# An antibody Fv against a bacterial ABM domain

The target is a bacterial ABM domain-containing protein. Its site is mostly helical, with nonpolar patches bordered by charged side chains and a proline-bearing loop.

Target sequence: MVTKGLYVAFEAKPGLEGAVADFLKAGLSIVNKERDTTAWFALEMGPAKFGIFDVFEKEDGRDFHLNGDLAKLLFSRADELFSSPPVVQKLDVIASKLP

Starting Fv, heavy then light chain: VH: EVQLVESGGGLVQPGGSLRLSCAASEITSGNPTSRWVRQAPGKGLEWVSDIYLFDITDYADSVKGRFSISRDNSKNTMYLQMSDLRAEDTAVYYCARLVVRGGNSSYVWGQGTTVTVSS VL: DIQMTQSPASLSASVGDRVTISCQASQDVGYFLNWYQHKPGRAPKLLIFDASKLETGVPSRFSGSGSGTHFTLTISSLQPEDIATYYCLQFVTSRHTFGGGTKVEIK

The predicted pose of the binder on its target:
Amino acid sequence: MVTKGLYVAFEAKPGLEGAVADFLKAGLSIVNKERDTTAWFALEMGPAKFGIFDVFEKEDGRDFHLNGDLAKLLFSRADELFSSPPVVQKLDVIASKLP
Amino acid sequence: EVQLVESGGGLVQPGGSLRLSCAASEITSGNPTSRWVRQAPGKGLEWVSDIYLFDITDYADSVKGRFSISRDNSKNTMYLQMSDLRAEDTAVYYCARLVVRGGNSSYVWGQGTTVTVSS
Amino acid sequence: DIQMTQSPASLSASVGDRVTISCQASQDVGYFLNWYQHKPGRAPKLLIFDASKLETGVPSRFSGSGSGTHFTLTISSLQPEDIATYYCLQFVTSRHTFGGGTKVEIK
């Protein structure tokens, strides 16, 4: 059962909304290689606003994801793509339903 | 235009240490992604280390545990602390920094500094 | 680590020729691939980023294409100043890897 979550929020620079969406779609193949990332969601949350929500069985899986290839790629491109640094929130999952 | 200048290279014995510096000609805002790349004599380019947003760092396996990347944004300077140097670390070391201007971004590169590890 | 195999290792062509350099990744790298030009005694120069996007200030005779595991750099009309070694770089993983390089010379 998942017990840990991660929520990352960011806003695309004007004119780069499509590039951010494309980046997040490309990120799926990267995160699919992360065995301990139980579920991962790339989200459109309004005009130019995006997020990533993901869940993990244990804190170790969340730590692996935060030090993983997708997270590093996201952070390495932040000044290029985002209006401000991404906001990262570590979460405890108090209830869940997965397939 | 942002220009990068590496310094701190030189001749060092195996097991020794050096600190490379990469100074930018202009102050830039934020925490730009920065990297070190090297080229050993007669070889191609090899990635060495990156530093990202939130000072997240990463290293090639060949240097992990021996090299440490850091930066001082108040001095507009990035560093590579090299320890336990080995003959295979002999190379020209280039620094690069992501520079964002308006809606465009690109990596700017320095001219390189030479590190020679020899008895 | 992801291995990047470039071909050919070297080539010689005449001014005005169309030159194509290929880069093969051992794993899917998506579009997270850059092309660099490196001349002896000078800094490497980014030509193409994200597989196909032309860097600011780079002549339009350079173009890139591909995704996944196979990529090409094309010089539509080779010029004397294009003598250099060209490298691909994957950055989909945090352990970025360069290809072995392709040395381009003028006949």

Binder residues carry H: (heavy) or L: (light), while unprefixed residues are the target's. Numbering is sequential along each chain. All structures and binding effects here are predictions, not experimental findings. Each round modifies the running best, initially the starting Fv.

## The heavy-chain loops

Problem 1. H:Phe54 rests on Phe75, and H:Val100 on Asp79. Indicate whether H:Phe54→Trp + H:Val100→His raises, lowers, or preserves predicted binding.

Solution. Lowers it sharply, leaving no reliable pose. Both swaps add bulk, but this round cannot separate their effects.

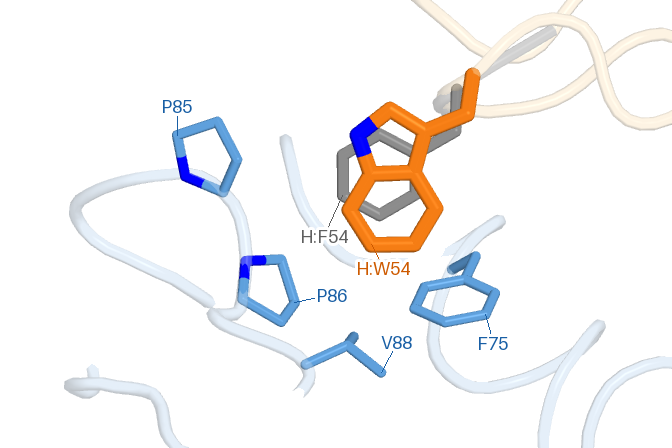
H:Phe54→Trp is overlaid on the earlier pose near Phe75 and Val88, with the old side chain gray, the new orange and target residues blue. Only one of the repeated predictions is pictured each time, with dashes for its possible hydrogen bonds; a bond that most other predictions lack is treated as absent in the text.

Problem 2. H:Ser29 grazes Asp79, while H:Ile56 lies against Lys72 and Phe75. Is modelled binding worse or better with H:Ser29→Val + H:Ile56→Ala?

Solution. Much worse, and the binding mode becomes uncertain. Alanine may cover Phe75 too poorly, or valine may suit the acidic neighbour badly.

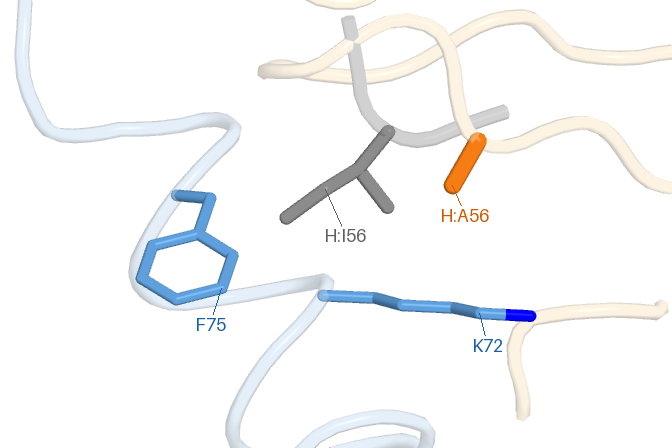
H:Ile56→Ala is shown with Lys72 and Phe75.

Problem 3. H:Ser29 sits just within reach of Asp79, and H:Leu98 contacts Glu80. Is H:Ser29→Ile + H:Leu98→Asp predicted to improve on the running best?

Solution. No, a large step backward, with no trustworthy placement. Aspartate could repel Glu80, though the isoleucine may also contribute.

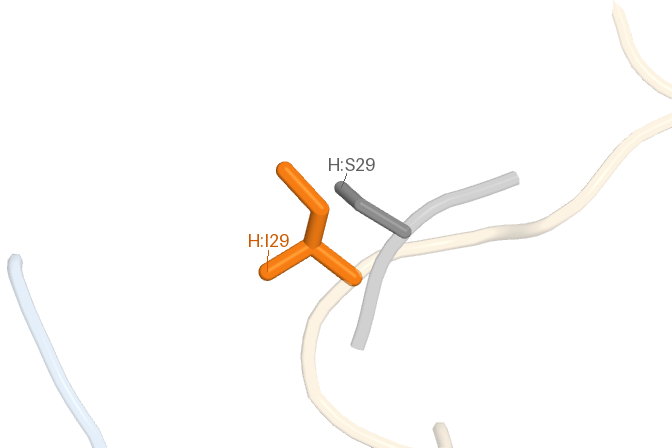
H:Ser29→Ile is overlaid on the earlier pose, with no target residue close enough to draw.

Problem 4. H:Leu53 nestles among Phe75, Pro85 and Pro86. H:Leu53→Tyr: keep or toss, on predicted binding?

Solution. Toss; predicted binding worsens greatly and no convincing complex emerges. This nonpolar niche probably fits leucine better than a long, rigid ring tipped with a hydroxyl.

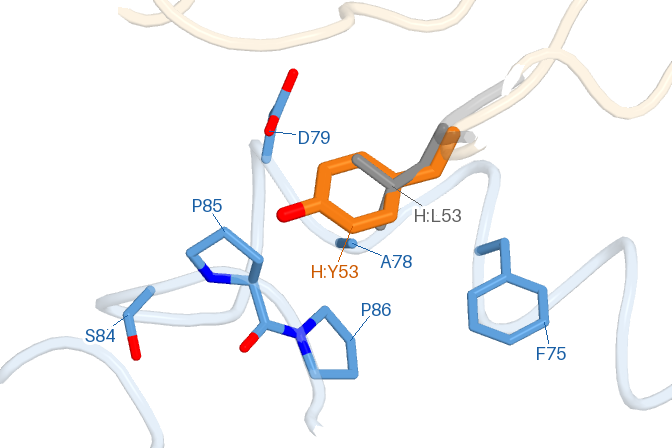
H:Leu53→Tyr is shown with Phe75, Pro85 and Pro86.

## Where both chains meet the helices

Problem 5. H:Leu53 occupies that same niche, while L:Tyr31 touches Ala26 and hydrogen-bonds to the Phe23 backbone. If we make H:Leu53→Gly + L:Tyr31→Phe, do we lose predicted affinity?

Solution. Yes, it falls steeply, and the pose is unresolved. Glycine removes a packing side chain and phenylalanine lacks the hydroxyl, so either loss could be responsible.

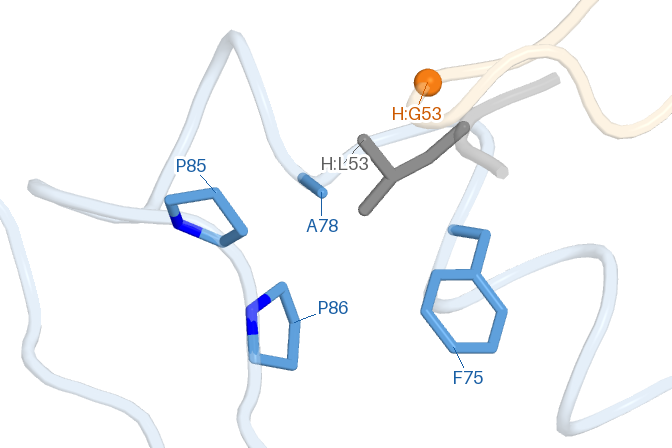
H:Leu53→Gly is shown with Phe75, Pro85 and Pro86.

Problem 6. L:Ser94 hydrogen-bonds to Asp69 through both backbone and side chain. Indicate whether L:Ser94→Trp raises, lowers, or preserves computed binding.

Solution. Lowers it severely, with no dependable pose. The large indole probably cannot reproduce serine's close polar fit against Asp69.

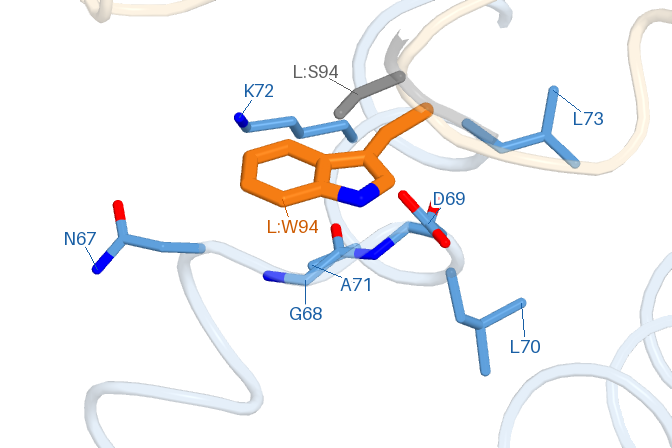
L:Ser94→Trp is overlaid on the earlier pose near Asp69, Lys72 and Leu73.

Problem 7. H:Thr33 touches Ser76 and hydrogen-bonds to its backbone. L:Tyr31 bonds to the Phe23 backbone, and L:Ser94 to Asp69. Is predicted binding worse or better with H:Thr33→Tyr + L:Tyr31→Met + L:Ser94→Arg?

Solution. Far worse, and the Fv cannot be placed reliably. Three hydrogen-bonding residues change together, so none can be singled out. Any attraction between arginine and Asp69 appears insufficient to compensate.

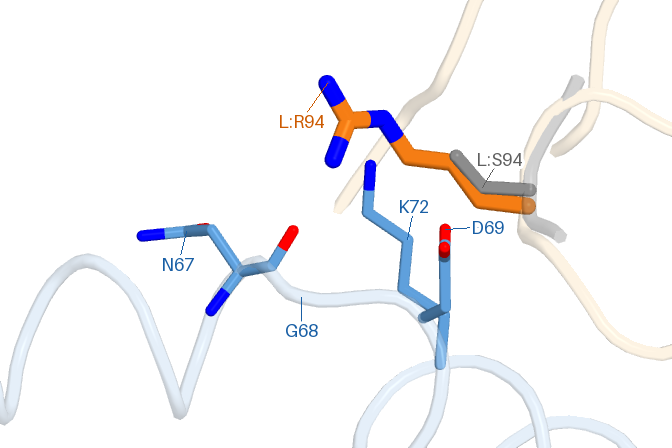
L:Ser94→Arg is overlaid on the earlier pose near Asp69 and Lys72.

Problem 8. H:Phe54 leans on Phe75, and L:Gly30 has no consistent target contact. Is H:Phe54→Trp + L:Gly30→Val predicted to be an improvement on the running best?

Solution. Yes, an improvement, and it becomes the running best. H:Trp54 keeps Phe75 and reaches Val88, and L:Val30 meets Ala26, although H:Ile56 loses Lys72. Extra nonpolar contact plausibly explains the gain, but neither swap is isolated. Tryptophan's presence here casts suspicion on H:His100 in round 1.

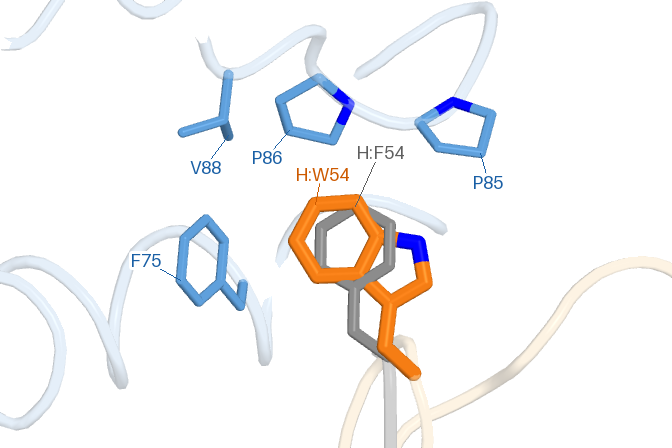
H:Phe54→Trp is shown with Phe75, Pro86 and Val88.

Problem 9. L:Phe32 sits against Phe23, Ala26, Ile30 and Leu73, and L:Val92 also touches Ile30. L:Phe32→Tyr + L:Val92→Asp: keep or toss, on modelled binding?

Solution. Toss; modelled binding is much poorer and the pose uncertain. Both swaps bring polar groups to a greasy patch, where shedding their water is probably costly.

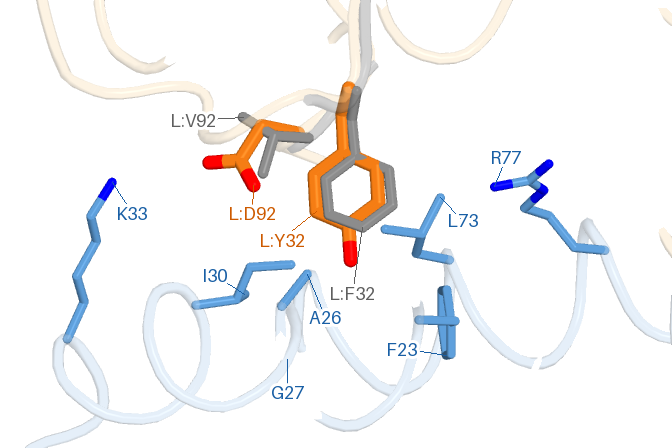
L:Phe32→Tyr + L:Val92→Asp is overlaid on the earlier pose near Phe23, Ile30 and Leu73.

## The face from Lys72 to Asp79

Problem 10. H:Tyr52 lies across Lys72 and Ser76. If we make H:Tyr52→Val, do we lose predicted affinity?

Solution. No, we gain it, and the swap is carried forward. H:Val52 packs against Phe75 and Ser76. Elsewhere, H:Trp54 adds Pro86, H:Ile56 regains Lys72, and the H:Asn31 backbone hydrogen-bonds to Asp79. The smaller side chain seems to let the surrounding loops settle closer.

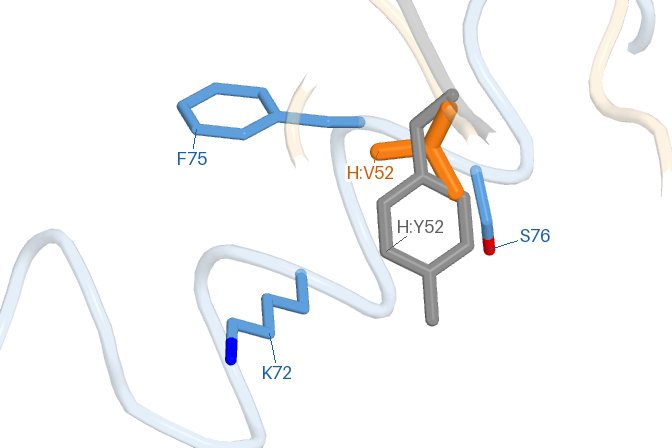
H:Tyr52→Val is shown with Lys72, Phe75 and Ser76.

Problem 11. H:Pro32 brushes Asp79, H:Asp58 forms a salt bridge with Lys72, and H:Asn104 makes no steady target contact. Indicate whether H:Pro32→Ala + H:Asp58→Ser + H:Asn104→Leu raises, lowers, or preserves predicted binding.

Solution. Raises it, and all three join the running best. H:Ala32 only skims Asp79, H:Ser58 only skims Lys72, and H:Leu104 still has no steady partner. H:Ser29 now hydrogen-bonds to Asp79 while H:Asn31 loses its bond, and the H:Thr57 backbone bonds to Lys72. These shifts may offset the lost salt bridge, but the swapped residues' own contacts do not explain the gain.

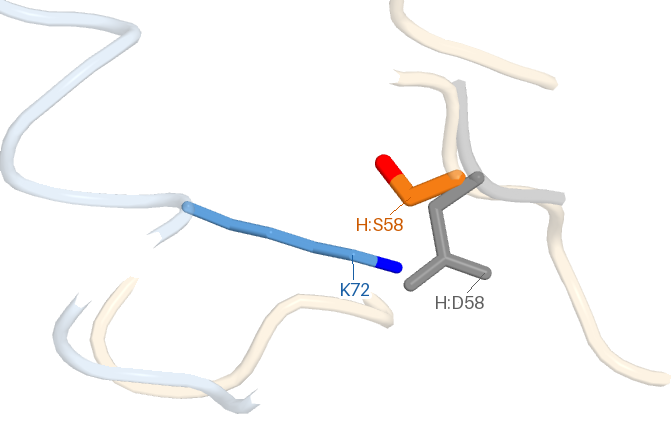
H:Asp58→Ser is shown with Lys72.

Problem 12. H:Val52 contacts Phe75 and Ser76, while H:Leu53 contacts Phe75, Pro85 and Pro86. Is computed binding worse or better with H:Val52→Pro + H:Leu53→Phe?

Solution. Much worse. H:Pro52 retains only Ser76 and H:Phe53 only Pro85, so both lose Phe75. Proline may distort the loop, or the ring may fit poorly, as suspected for tyrosine in round 4.

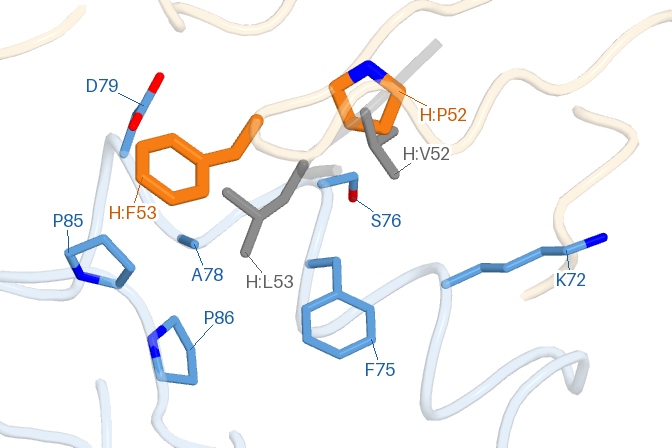
H:Val52→Pro + H:Leu53→Phe is shown with Phe75, Ser76, Pro85 and Pro86.

## The patch around Ala26

Problem 13. L:Val30 rests on Ala26, and L:Thr93 on Asp69. Is L:Val30→Arg + L:Thr93→Asp predicted to improve on the running best?

Solution. No, a major step backward, without a credible pose. Arginine puts a long, charged side chain at a small nonpolar contact, and aspartate may repel Asp69. Either could do the damage.

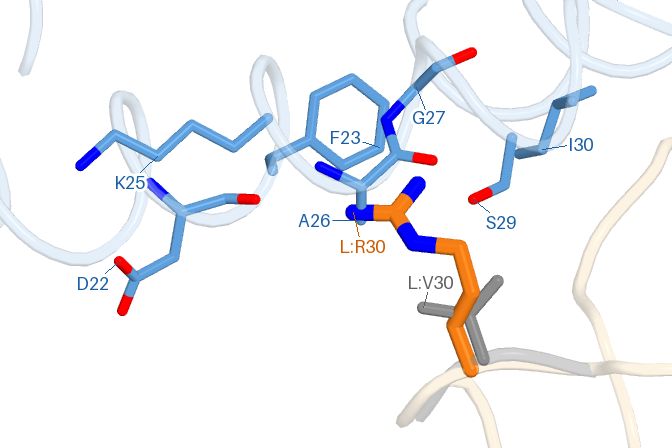
L:Val30→Arg is overlaid on the earlier pose near Asp22, Lys25 and Ala26.

Problem 14. H:Asn31 lightly touches Asp79 and Pro85, H:Ala32 grazes Asp79, and L:Phe32 covers Phe23, Ala26, Ile30 and Leu73. H:Asn31→Arg + H:Ala32→His + L:Phe32→Gln: keep or toss, on predicted binding?

Solution. Toss; predicted binding drops heavily and no firm placement remains. Losing the ring from the hydrophobic patch is a likely cause, though the bulkier heavy-chain residues could also interfere.

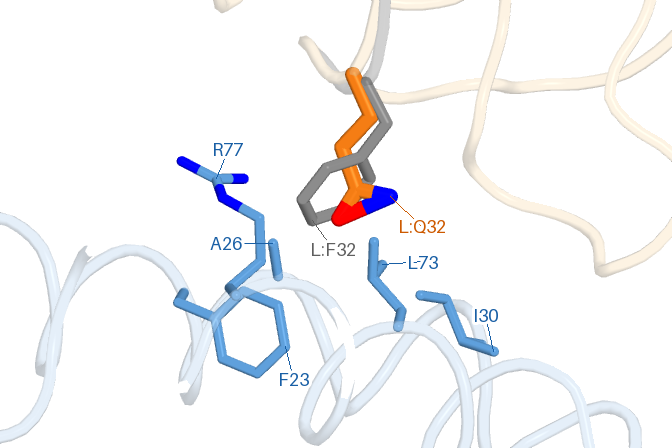
L:Phe32→Gln is overlaid on the earlier pose near Phe23, Ala26, Ile30 and Leu73.

Problem 15. L:Phe32 covers that same hydrophobic patch. If we make L:Phe32→Glu alone, do we lose modelled affinity?

Solution. Yes, it falls drastically, and the pose is unreliable. Burying a carboxylate here is probably costly, even with Arg77 nearby. Together with the tyrosine and glutamine variants, this suggests a preference for a wholly nonpolar side chain.

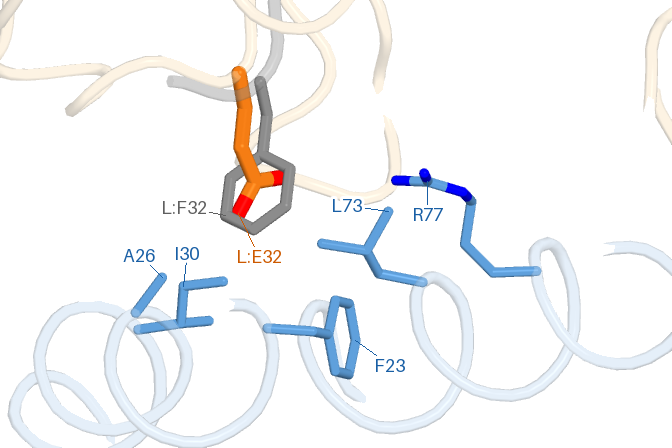
L:Phe32→Glu is overlaid on the earlier pose near Phe23, Ile30, Leu73 and Arg77.

## The whole interface

The best design comes from round 11 and carries H:Pro32→Ala + H:Tyr52→Val + H:Phe54→Trp + H:Asp58→Ser + H:Asn104→Leu + L:Gly30→Val. It is predicted to bind far better than the starting Fv, with a confidently modelled interface.

Its sequence: VH: EVQLVESGGGLVQPGGSLRLSCAASEITSGNATSRWVRQAPGKGLEWVSDIVLWDITSYADSVKGRFSISRDNSKNTMYLQMSDLRAEDTAVYYCARLVVRGGLSSYVWGQGTTVTVSS VL: DIQMTQSPASLSASVGDRVTISCQASQDVVYFLNWYQHKPGRAPKLLIFDASKLETGVPSRFSGSGSGTHFTLTISSLQPEDIATYYCLQFVTSRHTFGGGTKVEIK

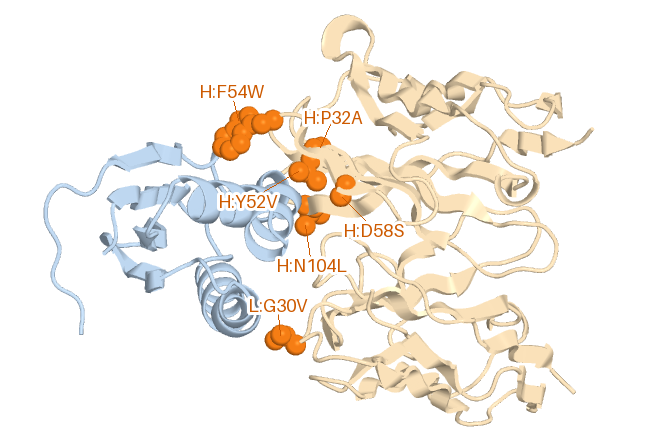
The final complex shows the target in pale blue, the binder in pale orange, and side chains that differ from the start as orange spheres.

The predictions favor covering two hydrophobic patches. Around Phe75, Pro85, Pro86 and Val88, they favor compact H:Val52, aliphatic H:Leu53 and H:Ile56, and the broad ring of H:Trp54. Around Phe23, Ala26, Ile30 and Leu73, they favor L:Phe32, supported by L:Val30, L:Phe91 and L:Val92.

At the polar margins, the favored design uses hydroxyls: L:Ser94 for Asp69, H:Ser29 for Asp79, and H:Thr33 and L:Tyr31 for the backbones of Ser76 and Phe23. L:Asp50 keeps its salt bridge with Arg77, whereas the one to Lys72 appears dispensable.

Single swaps argue most directly against tyrosine in place of H:Val52 or H:Leu53, tryptophan in place of L:Ser94, and glutamate in place of L:Phe32. More tentatively, since the evidence comes from combined swaps, the predictions favor keeping acids away from Asp69 and Glu80 and polar groups off the hydrophobic patches.